The target is the flagellar biosynthesis protein FlgN from Natroniella.

Target sequence: MLKSEEEKIEQLKKQVDLYQELVELVEEEQELLKQGQQTVELKDEQREIRDEIAGIDLKFNLSQGDKLKLMAQSDDEKLKQLKPTLQKLYDLEKENQELVTSD

Starting nanobody, numbered sequentially along the chain: EVQLQASGGGLVQAGGSLRLSCAASRSLSDLYHVGWYRQAPGKQRELVASIDFLGNTYYPDSVKGRFAISRDNAENTVYLQMNSLKPEDTAVYYCNTLDENLDDFWGQGTQVTVSS

Computed backbone of the complex, before any changes:
């Protein structure tokens, strides 16, 4: 059970770090796809991070919209990165899906 | 602008099943995340299932193994299959998504009532 808004904010900041790590792995996946290389091990690493991200959402009952509202209400430098990081992640995932289906 | 239409709720006896539908007004390929939430009177809204752009699914322990979320891109619809229903599952169920600009949208709720 969440004790305070401060604990929720700290966990959201940790989640931003996890999203940033995920972006790096998805960028690496994109390079492998462009080279026609297999991505199985890299996708396993991504899944571990996605599970940890989801665990925070589940524990604190956070919708994605809730997280963006918390970001907008904060001057914290880490939280400011949430929206651009999510946007980059989703754009990369869409690009990678197109690479997989274009074969 | 995304419109979400949730349906499929109703009255069911414990142990029964229901399938909820969340129909989107846009292609699901433009929606980065879809979640099902529920809220019972006097309780906080809680996430009960989510599916991301890649098809990964996530559930809290309270429903894991009983609920399954899926998507059908051809029909622009996300489903929540609810099995082995318990009286504790009684709630209004809502679907939610983020669009490409990271704006969130909620459907109207659909009532699920599980009688013992």
């Amino acid at each position: 059970m969440l004790k305070s808004e401060e604990e929720k904010i700290e966990q959201l900041k940790k989640q931003v770090d996890l999203y940033q790590e995920l972006v790096e792995l998805v960028e690496e996946e994109q390079e492998l796809l462009k080279q026609g290389q297999q991505t199985v091990e890299l996708k396993d690493e991504q899944r571990e991070i996605r599970d940890e991200i989801a665990g925070i959402d589940l524990k604190f009952n956070l919708s994605q919209g809730d997280k963006l509202k918390l970001m907008a209400q904060s001057d914290d430098e880490k939280l400011k990165q949430l929206k651009p990081t999510l946007q980059k992640l989703y754009d990369l995932e869409k690009e990678n899906q197109e690479l997989v289906t274009s074969d | 602008e995304v419109q979400l239409q949730a349906s499929g709720g109703g009255l069911v006896q414990a142990g029964g099943s229901l399938r909820l539908s969340c129909a989107a007004s846009r292609s699901l390929s433009d929606l980065y995340h879809v979640g099902w939430y529920r809220q019972a009177p006097g309780k906080q809204r809680e996430l009960v299932a989510s599916i991301d752009f890649l098809g990964n699914t996530y559930y809290p322990d309270s429903v894991k193994g009983r609920f399954a979320i899926s998507r059908d891109n051809a029909e622009n619809t996300v489903y929540l299959q609810m099995n082995s229903l318990k009286p504790e599952d009684t709630a209004v169920y809502y679907c939610n998504t983020l669009d490409e600009n990271l704006d969130d949208f909620w459907g109207q709720g659909t009532q699920v009532t599980v009688s013992s």

All structures and binding outcomes here are computed predictions; none has been measured.

## Trial 1: F53W and L102G

Together, F53W in CDR2 and L102G in CDR3 are predicted to weaken binding greatly. In the starting design, F53 rests on the target's E93, K94 and Q97, and L102 lies against its K83, L86, Q87 and Y90. The variant has no reliable docked structure. Tryptophan adds bulk and glycine removes a hydrophobic side chain, so either could be responsible.

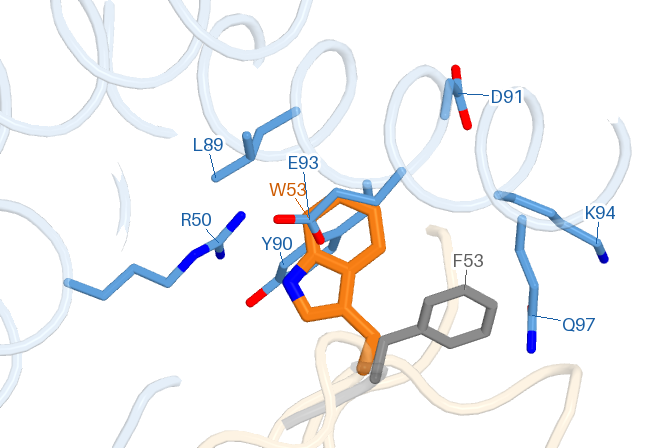
F53W laid onto the earlier pose near target E93, K94 and Q97, with the old side chain gray, the new one orange and target residues blue. In every panel, a dashed line is a polar contact in that particular model; a bond that most other predictions lack is treated as absent in the text.

## Trial 2: L98F

With L98F in CDR3, the nanobody is predicted to bind better. Leucine touches the target's Q64, while phenylalanine keeps that contact and also reaches Y90, probably because its broad ring fills the space more fully. The binder's Y37 and D104 gain hydrogen bonds to the target backbone at L62 and G65, although other contacts go, including the salt bridge from its D30 to target K94. This variant becomes the running best.

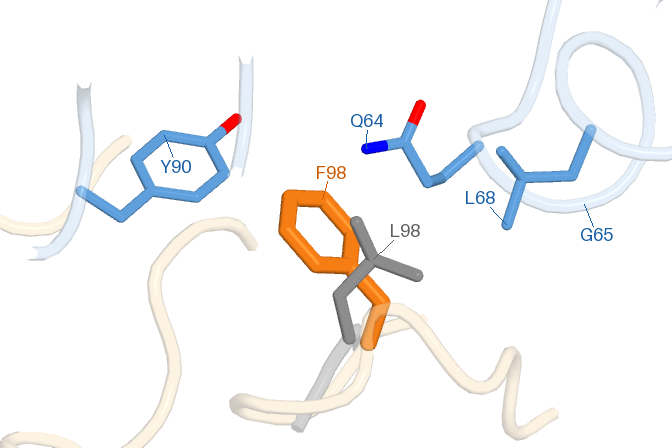
L98F with target Q64, G65, L68 and Y90.

## Trial 3: Y32V

Y32V in CDR1 scores far below the running best. Valine still touches the target's Y90, as tyrosine does, but the binder's Y37, L47 and D104 lose contacts with target L62, D57 and G65. The shorter side chain may let this particular design settle differently on the target.

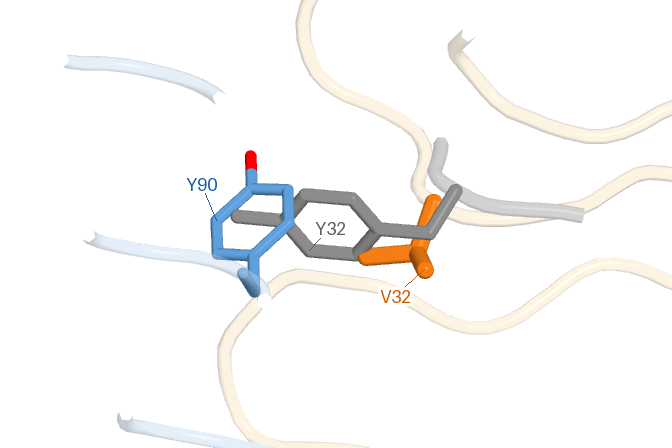
Y32V beside target Y90.

## Trial 4: Y32V and N56Y

Pairing Y32V with N56Y in CDR2 is predicted to diminish binding sharply. V32 stays on the target's Y90, and Y56 lies against its R50, where asparagine only grazes R47 and R50. The binder gains contacts around target Q87 and Y90 but loses those to L62, D57 and D66. Since Y32V alone does similarly, the result says little against Y56.

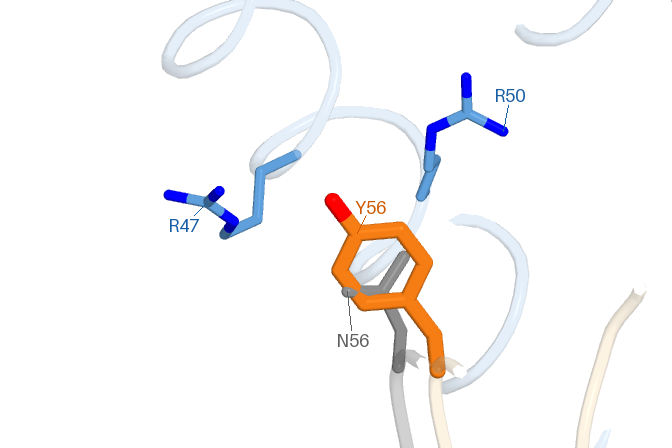
N56Y near target R47 and R50.

## Trial 5: F53S and L54V

The CDR2 mutations F53S and L54V are predicted to strengthen binding. In the running best, F53 leans on the target's E93; serine instead hydrogen-bonds to it and touches Y90. V54 settles against target R50, which leucine only brushes, and the binder's D30 regains its salt bridge with K94. Smaller side chains may seat this loop better against the charged helices, though neither mutation is tested alone. Both are carried forward.

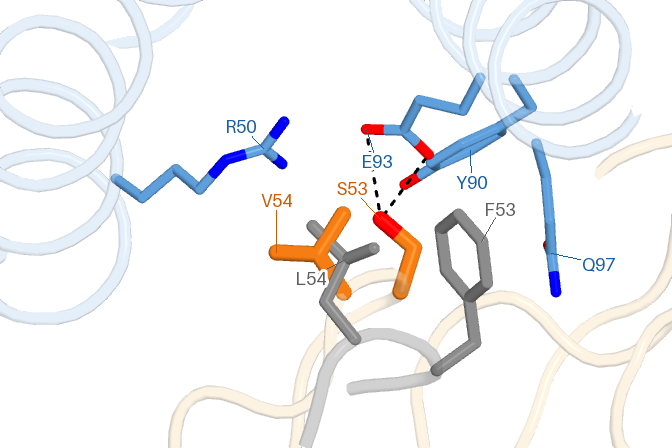
F53S and L54V among target R50, Y90, E93 and Q97.

## Trial 6: Y58E

The CDR2 variant Y58E is predicted to bind much worse. Tyrosine hydrogen-bonds to the target's D51 and covers D51 and A54. Glutamate keeps the A54 contact but places a negative charge beside D51, and repulsion is a likely cause of the drop. The binder's L47, S53 and V54 lose packing as well.

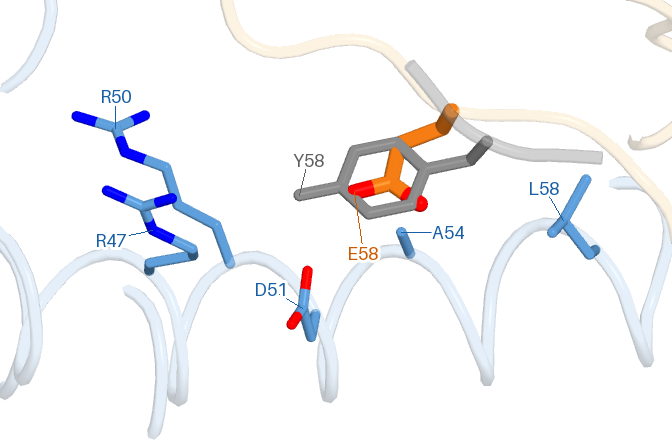
Y58E next to target D51 and A54.

## Trial 7: D52P, S53E, F98W and D104N

Combining D52P and S53E in CDR2 with F98W and D104N in CDR3 is predicted to weaken binding severely, and no dependable pose emerges. S53E puts an acid where serine hydrogen-bonds to the target's E93, and proline may distort the loop near its R50. The CDR3 mutations alter side chains that lie on target Q64, G65 and Y90. Their separate effects are unknown.

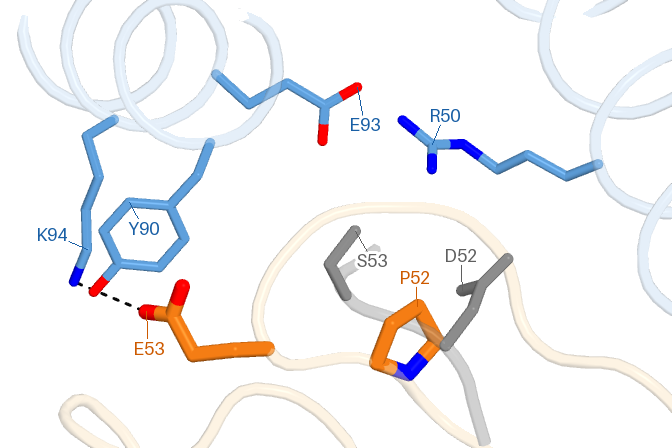
S53E and D52P with target R50, Y90, E93 and K94.

## Trial 8: N56S

N56S scores below the running best. Asparagine at this CDR2 position now touches and hydrogen-bonds to the target's R47. Serine keeps the contact without the bond, presumably because it is too short.

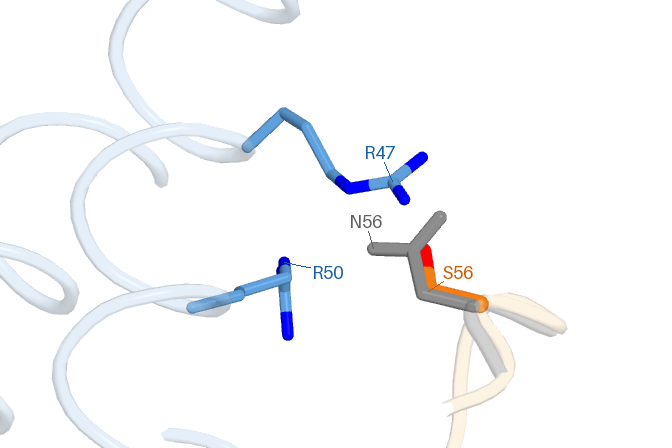
N56S near target R47 and R50.

## Trial 9: S29I and D104S

With S29I in CDR1 and D104S in CDR3, the design is predicted to bind worse. Position 29 goes from no lasting contact to grazing the target's Q97. D104 lies on target Q64 and G65 and hydrogen-bonds to the G65 backbone, whereas serine holds no consistent contact. That loss is the likelier cause, although it is not isolated.

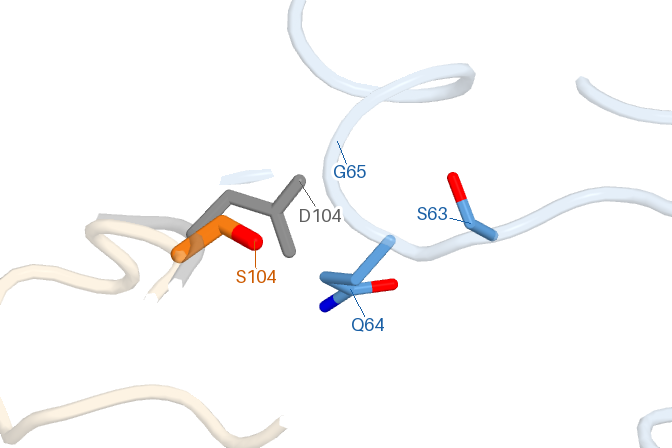
D104S beside target S63, Q64 and G65.

## Trial 10: D30W, N56E, L102Q and D104Q

The set D30W, N56E, L102Q and D104Q scores far below the running best. It replaces the residues that bond to the target's K94, R47 and G65, and puts a polar amide in place of the leucine lying along its K83 to Y90 stretch. With no trustworthy model of the complex, no single cause can be picked out.

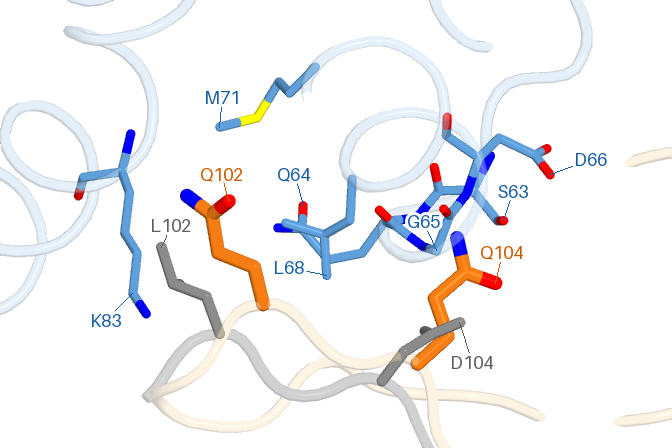
L102Q and D104Q laid onto the earlier pose near target Q64, G65, L68 and K83.

## Trial 11: Y58R and F98H

Y58R with F98H is predicted to diminish binding greatly. R58 keeps tyrosine's packing on the target's D51 and A54 and trades the hydrogen bond for a salt bridge to D51. H98 keeps phenylalanine's packing on target Q64 and Y90 and adds a hydrogen bond to Y90. These contacts look favorable and do not explain the outcome; the cost of stripping water from more polar groups is one possibility.

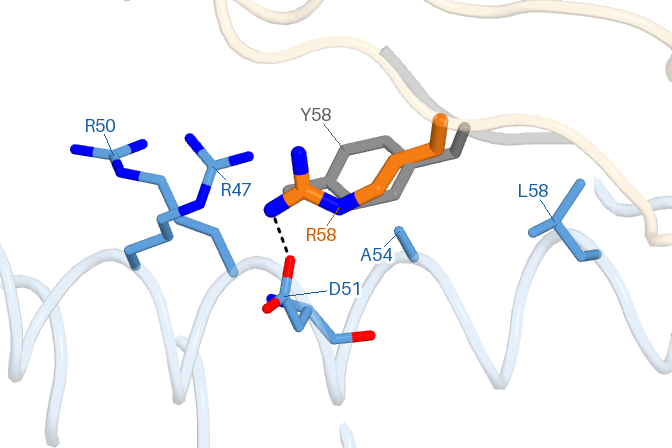
Y58R with target D51 and A54.

## Trial 12: Y32R

Y32R scores about level with the running best and is not carried forward. Arginine lies on the target's Y90 just as tyrosine does. Its long side chain may offer a comparable surface, which suggests that an aromatic ring is not required here.

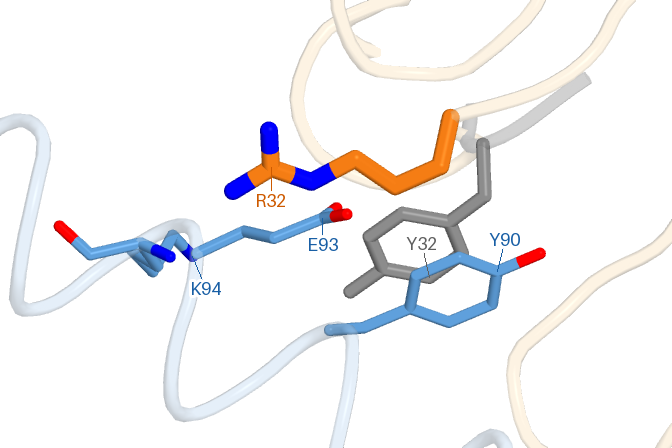
Y32R near target Y90, E93 and K94.

## Trial 13: Y58W and L102D

A design carrying Y58W and L102D is predicted to bind far worse, and its placement on the target is uncertain. Tryptophan lacks the hydroxyl that tyrosine can offer to target D51. Aspartate brings a charge to where leucine meets target L86 and Y90, a plausibly costly exchange, but either mutation could contribute.

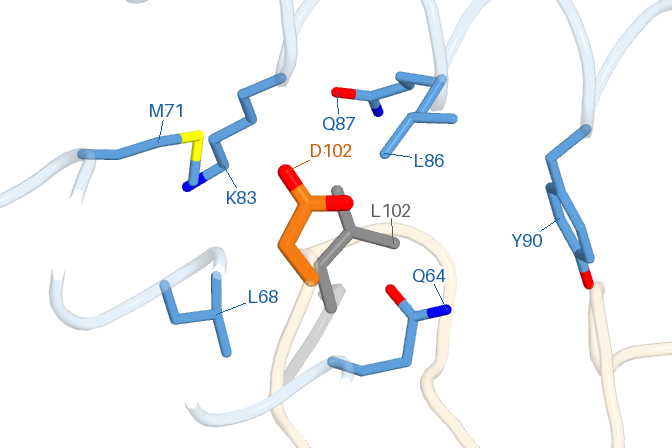
L102D among target K83, L86, Q87 and Y90.

## Trial 14: D30E, D52N, V54W and D104Y

Made together, D30E, D52N, V54W and D104Y are predicted to weaken binding sharply. The first two are conservative changes near the target's K94 and R50. The others put large rings where compact side chains meet its R50, Q64 and G65. Crowding is possible, but there is no credible pose to confirm it.

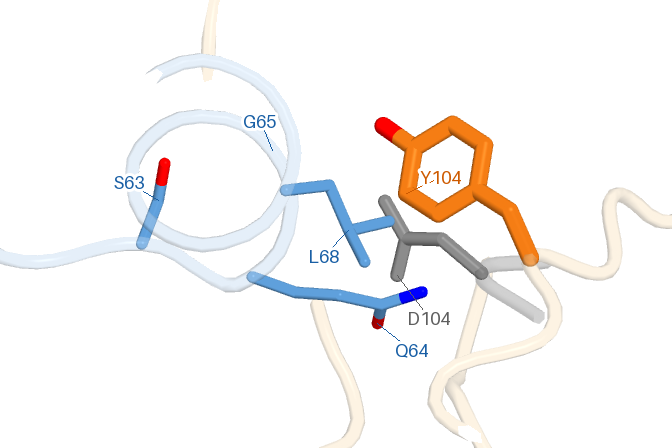
D104Y with target S63, Q64, G65 and L68.

## Trial 15: S29Y, D30R, Y32V and N56Y

S29Y, D30R and Y32V in CDR1, together with N56Y, are predicted to boost binding. Position 29 still makes no lasting contact. R30 gives up aspartate's salt bridge with the target's K94, but lies against that lysine and hydrogen-bonds to the Y90 backbone. V32 stays on Y90. Y56 trades asparagine's hydrogen bond to target R47 for packing on both R47 and R50, and arginines commonly pair well with aromatic rings. The binder's Y37 regains its bond to the L62 backbone, while F98 leaves Y90 and D104 loses its bond to G65.

All four mutations enter the running best, and none can be credited alone. Y32V and N56Y score far below the running best in trial 4, so their effect seems to depend on the residues around them.

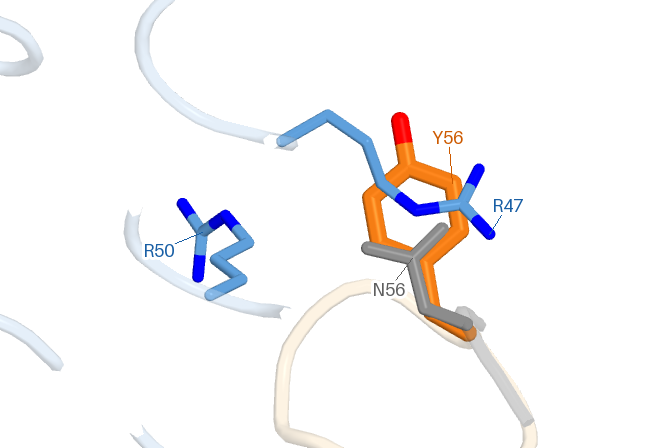
N56Y against target R47 and R50.

## Trial 16: R30N, D52N, Y56I and L102Y

The combination of R30N, D52N, Y56I and L102Y scores far below the running best, with no convincing docked structure. It shortens the side chain reaching the target's Y90 backbone, removes a charge near its R50 and takes the ring off R47 and R50. It also enlarges the residue on target K83 and Y90. Any of these could matter.

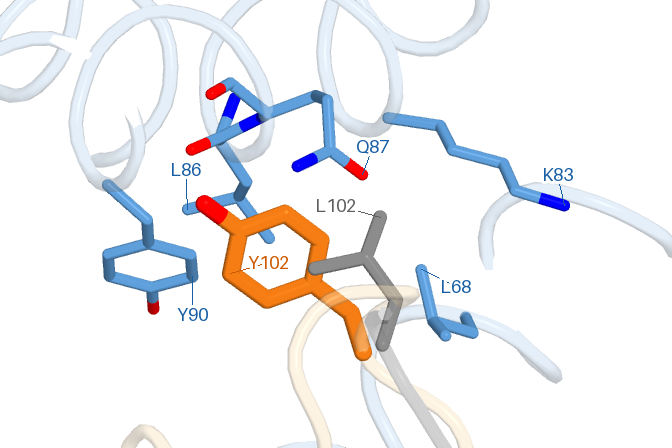
L102Y laid onto the earlier pose near target K83, L86, Q87 and Y90.

## Trial 17: L102I

L102I alone is predicted to diminish binding substantially. Isoleucine keeps leucine's contacts with the target's K83 and Y90 and adds L86. Further away, new polar contacts form with target R50, D51 and N61, but framework residues Y37 and L47 lose their hold on target L62, D57 and L58. Branching closer to the backbone may shift CDR3, and the whole nanobody with it.

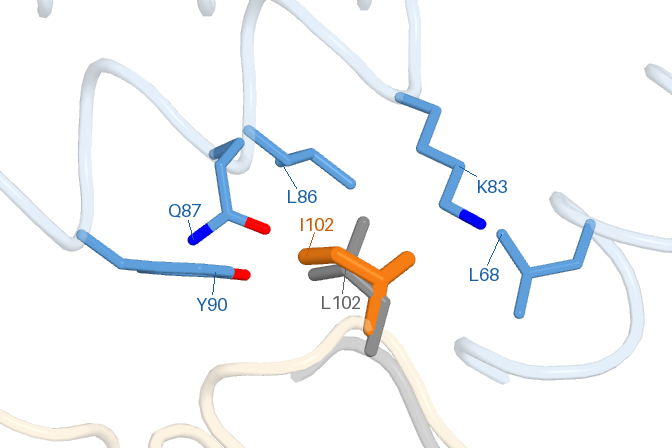
L102I among target K83, L86, Q87 and Y90.

## What the predictions favor

The best design overall comes from trial 15 and carries S29Y, D30R, Y32V, F53S, L54V, N56Y and L98F. It is predicted to bind far better than the starting nanobody, with a confidently modelled interface.

Final sequence: EVQLQASGGGLVQAGGSLRLSCAASRSLYRLVHVGWYRQAPGKQRELVASIDSVGYTYYPDSVKGRFAISRDNAENTVYLQMNSLKPEDTAVYYCNTFDENLDDFWGQGTQVTVSS

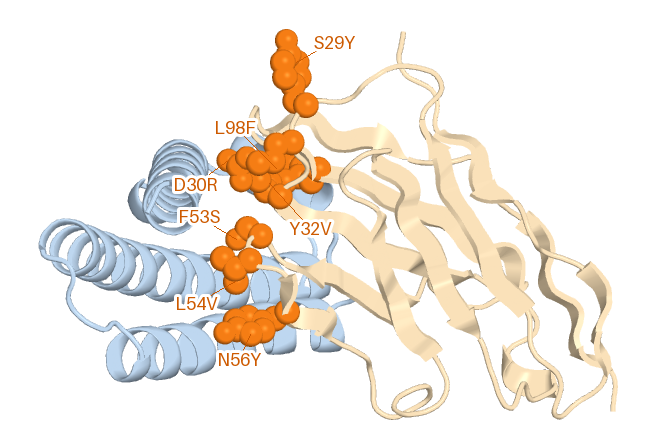
The final complex, with the target pale blue, the binder pale orange and the side chains that differ from the start shown as orange spheres.

In CDR3, the predictions favor phenylalanine at 98, which ends up against the target's Q64 and L68, and leucine at 102, against its K83 and Y90. Every variant replacing L102 scores far lower, even with isoleucine as the only change. Aspartate at 104 suits target G65, though its replacements all come with other mutations.

In CDR2, they favor small residues at 53 and 54, with serine bonding to target E93 and valine touching R50. Tyrosine at 56 covers target R47 and R50, and tyrosine at 58 bonds to D51. In CDR1, R30 and V32 meet target Y90, but valine is favored only alongside the other mutations of the final design. The framework takes part too, with Y37, L47, P60 and W106 lying along the target from D57 to S63.

The predictions argue against an acid facing target D51, serine at 56, and reshaping the side chain at 102. They also warn against choosing a mutation for an added salt bridge or hydrogen bond alone, since variants that gain these can still score far lower.